# Substitutions in a minibinder against quinol monooxygenase YgiN

The starting design was a 63-residue minibinder that laid its third strand along a strand of the target, quinol monooxygenase YgiN, with its first helix alongside.

Target sequence: MSSPDTVHLGYLVRFEARPEHAEEFGRLLGGAALDLARAEEGTTVWFPLRLGPTTFGVFDAFPDEDARQAHLHGRIRDLLRAEGPRLLAAPVEVLPVDVLGAKLPTGESVTVL

Starting binder sequence: SDDAAAFRYLLRYVYRFVGPREEVRRRIRIHAFRRLRADNGNGVYYTLEFSVVGRPRTLIVFR

Predicted structure:
């Protein structure tokens, strides 16, 4: 059961896929990458997103900076290193954010301060 | 070198990100450039932390 205190810090991540690989990249994010995120104990939420025909993103959140750094240097990075040169057209853009609050399913909603 | 080529590539992307206006480009600050190893030493990746206004963001390229 997740606690609202566990979504304090986050990233907004942007990916630009090569046009010929866009569908494959989307499947990577929603498949193998999502599976790896599910295995990361410190990664409270991880939402892979399609923002346009070749543009993708992730919103993720963590309870603290240590958990965020562990994610940044974890297995998803290794997956992107292996597949990124082939699938991506541009550098990955990572913007750290403060999560101001959350409404989560199947339970209580609490504002993170 | 490979490090220098990665830096120039990422820096070129920073300029593309911020656009052509010189007054905006003059606000670019490069905070860090790092070369990091992935997992069991298979390959490297590079990060470039930069800002224009507001909080820094990081670019990552895998080599």
């Amino acid at each position: 059961m997740s606690s609202p205190d566990t979504v304090h810090l986050g990233y907004l991540v942007r990916f630009e896929a090569r046009p010929e690989h866009a569908e494959e990249f989307g499947r990577l994010l929603g498949g193998a990458a999502l599976d790896l995120a599910r295995a990361e104990e410190g990664t409270t939420v991880w939402f892979p997103l399609r923002l346009g025909p070749t543009t993708f993103g992730v919103f993720d959140a963590f309870p603290d900076e240590d958990a965020r750094q562990a994610h940044l240097h974890g297995r998803i990075r290794d997956l992107l290193r292996a597949e990124g040169p082939r699938l991506l057209a541009a550098p990955v853009e990572v913007l750290p954010v403060d999560v101001l609050g959350a409404k989560l399913p199947t339970g209580e909603s609490v504002t993170v301060l | 070198s490979d490090d220098a080529a990665a830096f120039r590539y990422l820096l070129r992307y920073v300029y593309r990100f911020v656009g052509p206006r010189e007054e905006v480009r003059r606000r670019i600050r490069i905070h860090a450039f790092r070369r990091l190893r992935a997992d069991n030493g298979n390959g490297v990746y590079y990060t470039l932390e930069f800002s224009v206004v507001g909080r820094p963001r990081t670019l990552i390229v895998f080599r």

All structures and outcomes here were predicted by a model, not measured.

Binder T58 and I60 formed backbone hydrogen bonds with target V94 and V92. Binder Y9, L10 and Y13 gathered around target P91, while binder Y45 and F62 met the target helix carrying R77. Each design was made from the baseline, the best design up to that point, and compared with it.

## F17R

Binder F17, in the first helix, rested against target E93. With arginine there, the design ranked far higher and became the baseline. R17 lay against target R14 and E93 and formed a salt bridge with the latter. Pairing with the acid, which phenylalanine cannot do, probably outweighed any repulsion from R14.

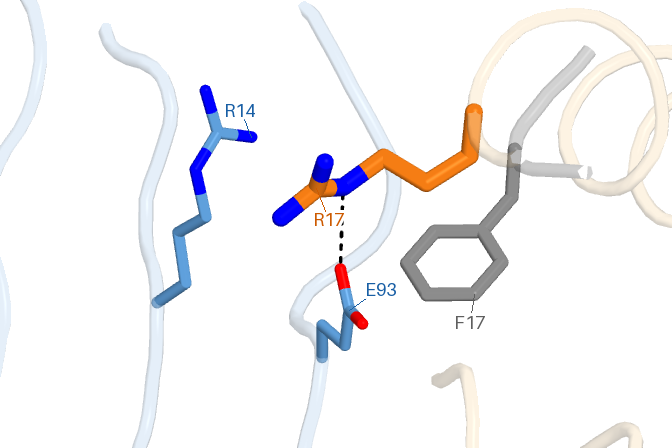
F17R beside target R14 and E93, with the old side chain in gray, the new one in orange and target residues in blue. Throughout, dashed lines are the polar contacts of just the one model drawn; the text counts only contacts that most of the models share.

## D39R

In the baseline, binder loop residue D39 only grazed target R77. Reversing its charge gave a predicted loss, and the baseline kept D39. R39 made a salt bridge with target D78 and a hydrogen bond to the backbone of target H73. These contacts looked favorable and did not explain the loss.

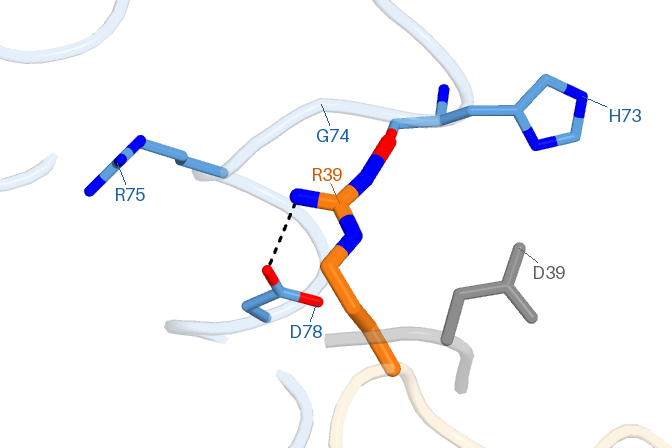
D39R with target H73, G74, R75 and D78.

## R17E

Binder R17, which touched target R14 and paired with target E93, was changed to glutamate. The design ranked lower, so R17 stayed. E17 had no lasting contact with the target, although binder N40 gained a hydrogen bond to target R81. Losing the salt bridge was the likely cost, and the acid found no substitute partner in R14.

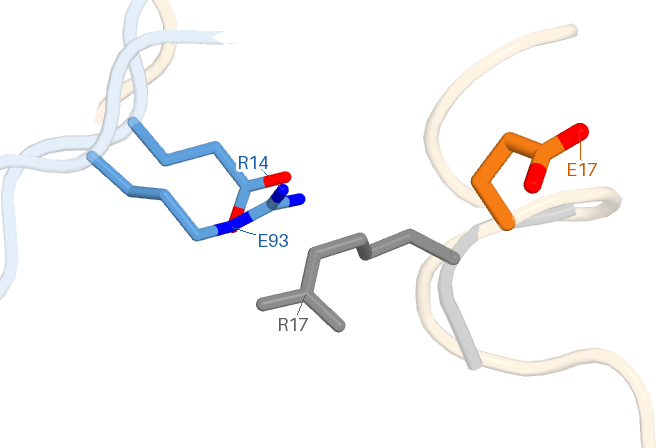
R17E with target R14 and E93.

## R55L

Binder R55, in the third strand, lay against target L95 and P96, hydrogen-bonded to the P96 backbone and formed a salt bridge with target D98. Leucine in its place brought a large predicted loss and was not kept. The model could not place this binder reliably, so its contacts were unknown. Leucine can make neither polar interaction, which may have mattered in this baseline.

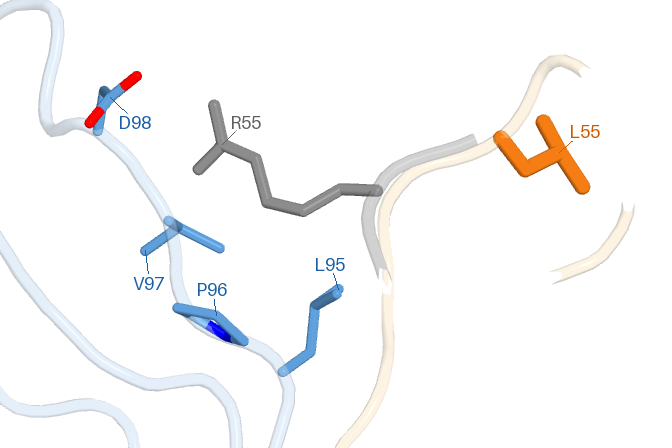
R55L laid onto the earlier design's pose, with target L95, P96, V97 and D98.

## R37I

Binder R37, in the first strand, had no consistent contact with the target. The isoleucine design ranked about the same, and the baseline was unchanged. I37 did not engage the target either, which probably explains why trading a charge for a branched hydrophobic group mattered so little.

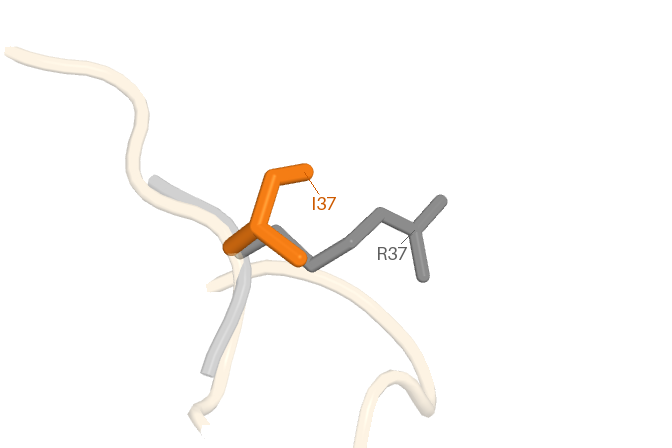
R37I, with no target residue near enough to be drawn.

## L59F

Binder L59 sat between the two strand-pairing residues and leaned on target E93. Phenylalanine made the design far less likely to bind, by the model, and L59 was retained. No dependable bound arrangement emerged. One possibility is that the rigid ring did not fit beside the paired strands as leucine had.

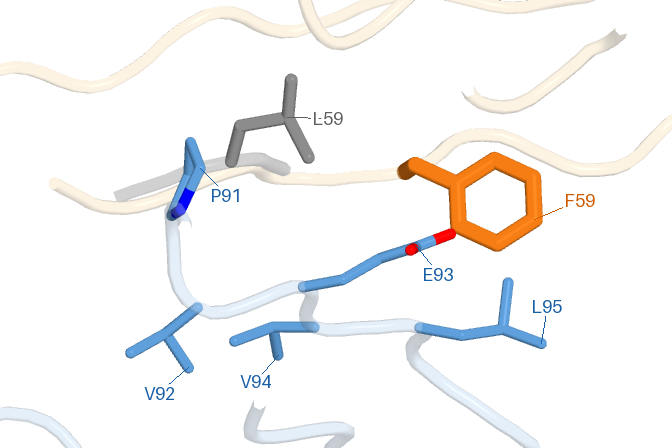
L59F laid onto the earlier design's pose, with target P91 through L95.

## R57E

Binder R57, also in the third strand, formed a salt bridge with target E93 and touched target L95. The glutamate version ranked worse and was set aside. E57 put a negative charge near E93, binder R55 lost its contacts with target P96, and binder R17 no longer had its charge close to target R14. Repulsion between the two acids plausibly unsettled this end of the strand.

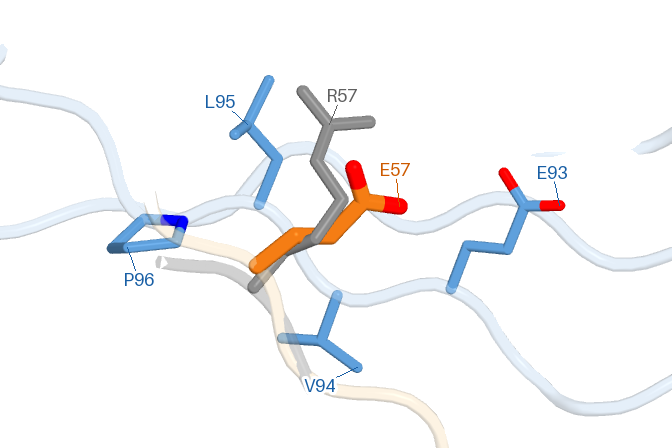
R57E with target E93, V94, L95 and P96.

## V18F, D39R and R63P

Binder V18, in the first helix, and R63, at the chain's end, had no regular target contacts, while D39 just reached target R77. Substituting all three gave a predicted gain, and all were carried into the new baseline.

F18 lightly touched target E93, and P63 did the same with target P85. R39 lay against target H73, hydrogen-bonded to its backbone and made a backbone hydrogen bond to target D78. Binder L59 gained contact with target P91, while binder R55 lost its links to target P96 and D98. No single substitution could be credited. Since D39R alone had ranked lower, the other two presumably either offset it or changed its setting.

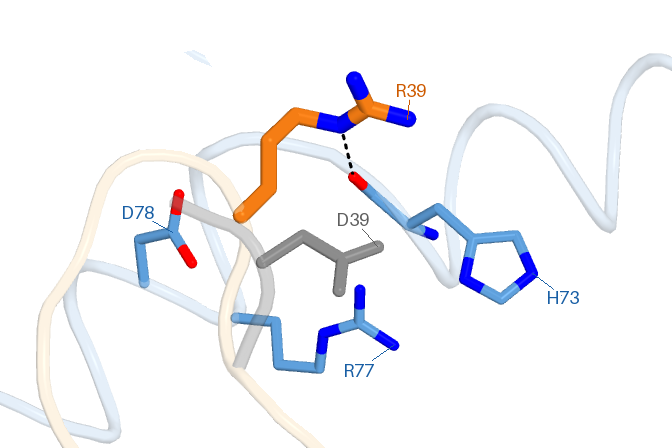
D39R, one of the three substitutions, with target H73, R77 and D78.

## A38Y, P56V and L59W

Binder loop residue A38 touched target R81. In the third strand, P56 brushed target L95 and P96, and L59 rested on target P91 and E93. The design replacing all three ranked far lower and was dropped.

Each new side chain kept its predecessor's partners. However, binder Y13 exchanged its contacts with target E93 for a hydrogen bond to the backbone of target A89, and binder R39 lost its hydrogen bond to target H73. Crowding by tryptophan would agree with the L59F result, but the other substitutions could also have contributed.

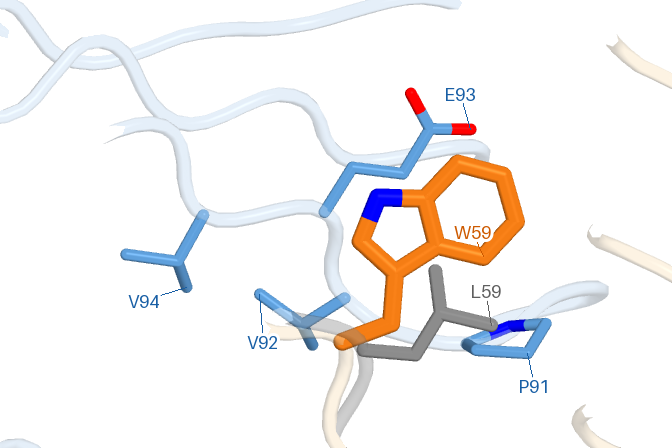
L59W with target P91, V92, E93 and V94.

## R17G

Binder R17 still formed its salt bridge with target E93, close to target R14. Removing the side chain caused a large predicted loss, so arginine remained. G17 held no stable contact with the target. As with R17E, the missing charge pair was the likely cause, and glycine may also have loosened the helix.

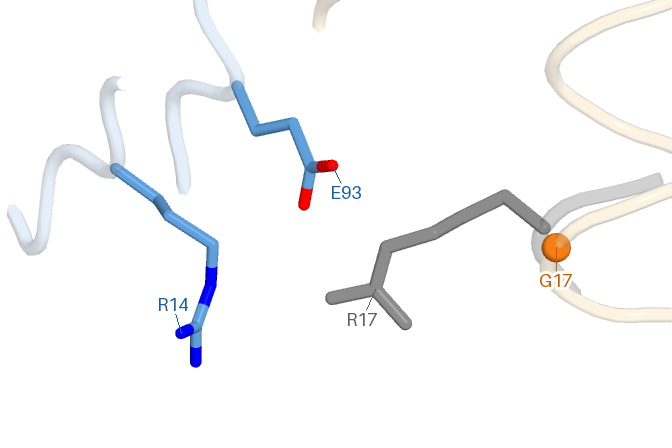
R17G with target R14 and E93.

## R57F

In this baseline, binder R57 lay against target L95 without a salt bridge to target E93. Phenylalanine left the ranking essentially level and was not adopted. F57 kept the L95 contact, and binder R17 gained packing against E93. Taken with R57E, this suggested that the position could do without a positive charge but was poorly suited to a negative one.

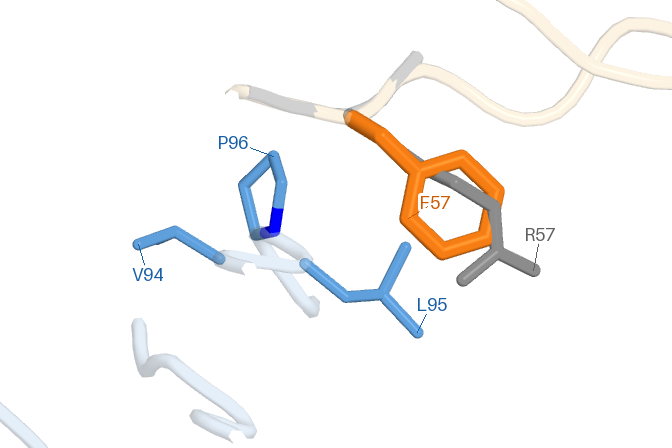
R57F with target V94, L95 and P96.

## Y9F, R39N and I60A

Binder Y9 touched target P91, R39 engaged target H73 and D78, and I60 paired with the backbone of target V92 while its side chain met target V94. With all three replaced, the design ranked far worse, and the baseline stood.

F9 still touched P91, and N39 kept the hydrogen bonds to H73 and D78 while adding one to target R77. A60 preserved the backbone pairing but no longer reached V94. That lost hydrophobic contact was a plausible cause, although I60A was not tried alone.

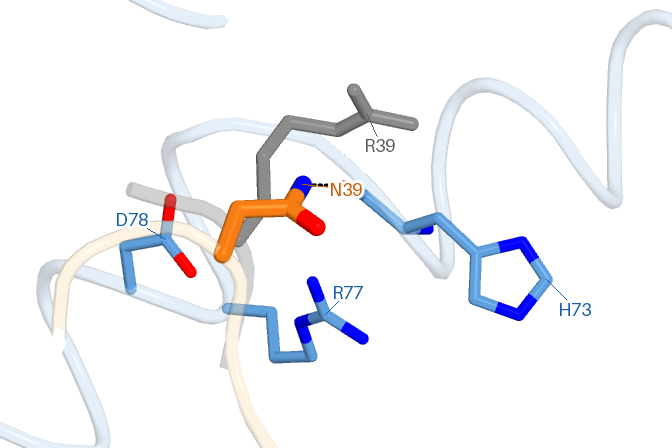
R39N with target H73, R77 and D78.

## R17N, T58Y and F62D

Binder R17 paired with target E93, T58 bonded to the backbone of target V94, and F62 nestled among target R77, L80, R81 and P85. By the model, the triple substitution was far less likely to bind, and it went no further.

N17 lost steady contact with the target, while Y58 kept the backbone pairing and added contact with target P96. D62 formed a salt bridge with R77 and still touched R81 and P85, but not L80. Binder R39 and Y45 lost their hydrogen bonds to target H73 and R77, although R39 now touched target G74 and binder R55 regained its salt bridge with target D98. The new contacts apparently could not replace the E93 pairing and the aromatic packing, but the individual effects were not separable.

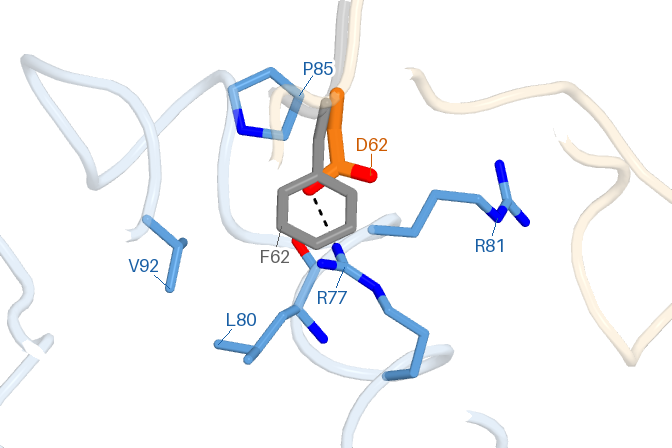
F62D with target R77, L80, R81, P85 and V92.

## V61Y

Binder V61, in the third strand, made no persistent contact with the target. The tyrosine design ranked higher and took over as the baseline. Y61 itself only skimmed target P91, but binder F62 now reached target V92 and binder R17 settled against target E93. The benefit may therefore have been indirect, through better seating of other side chains.

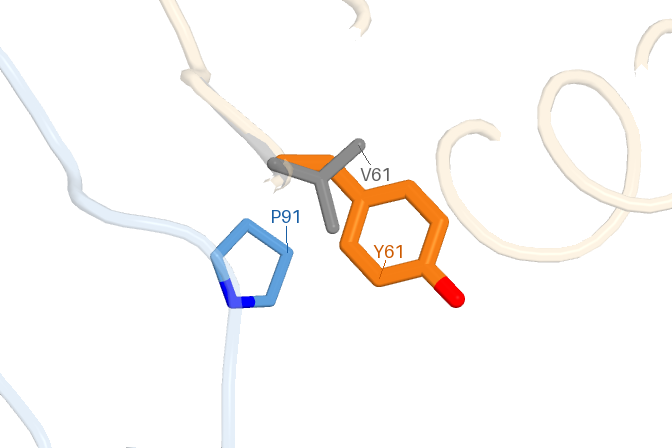
V61Y with target P91.

## I60K

Binder I60 bonded to the backbone of target V92 and rested against target V94. A predicted loss followed the change to lysine, so isoleucine was kept. K60 maintained both contacts, while binder R39 lost a salt bridge with target D78 that was present in this baseline. A flexible, charged side chain was probably a poorer partner for valine than a branched hydrophobic one.

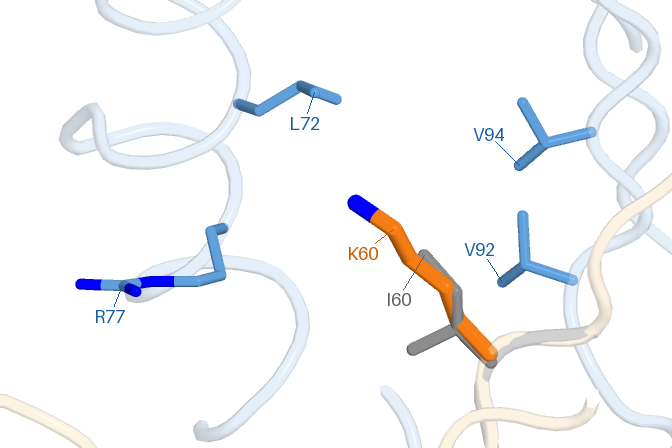
I60K with target L72, R77, V92 and V94.

## F62M

Binder F62, in the terminal loop, contacted target R77, L80, R81, P85 and V92. Methionine produced no clear predicted change, and the baseline kept F62. M62 touched L80, R81 and P85 but not R77 or V92, suggesting that a sizeable hydrophobic side chain could serve here without a ring.

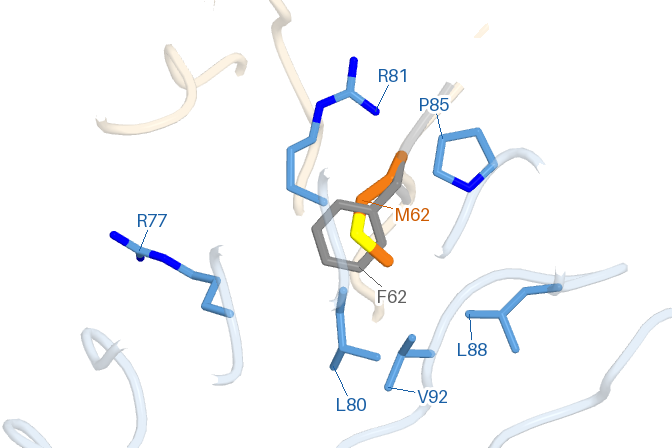
F62M with target R77, L80, R81, P85, L88 and V92.

## The final design: F17R, V18F, D39R, V61Y and R63P

The best design overall carried these five substitutions. It ranked far higher than the start, and its interface was predicted with confidence.

Final binder sequence: SDDAAAFRYLLRYVYRRFGPREEVRRRIRIHAFRRLRARNGNGVYYTLEFSVVGRPRTLIYFP

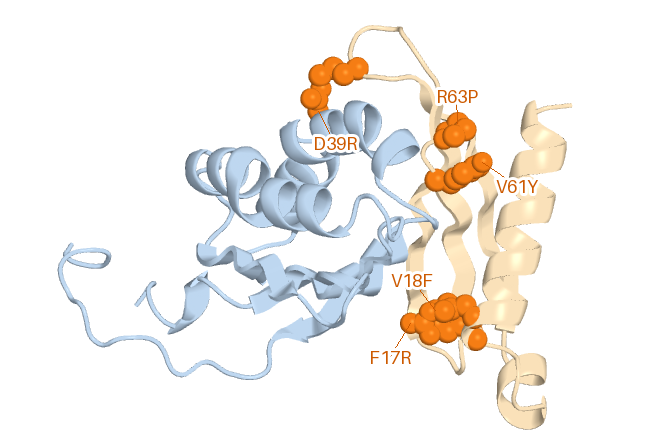
The whole final complex, with the target in pale blue, the binder in pale orange and side chains that differ from the start as orange spheres.

## What the predictions favored against YgiN

The favored binder paired its backbone at positions 58 and 60 with target V94 and V92. Binder Y9, L10 and Y13 covered target P91, and Y13 and Y45 hydrogen-bonded to target E93 and R77, though none of these was varied alone. The clearest side-chain preference was for arginine at binder position 17, opposite target E93.

The predictions also favored leucine at binder position 59, isoleucine at 60 against target V94, and phenylalanine or methionine at 62 against target L80, R81 and P85. Tyrosine was preferred to valine at 61, and position 57 accepted arginine or phenylalanine beside target L95. Arginine at binder position 39 was part of a gain only alongside F18 and P63.

By the model, the binder substitutions to avoid were an acid at 17 or 57, glycine at 17, leucine for R55, a large ring at 59 and lysine at 60. Alanine at 60 and aspartate at 62 were also suspect, although each was seen only in combination.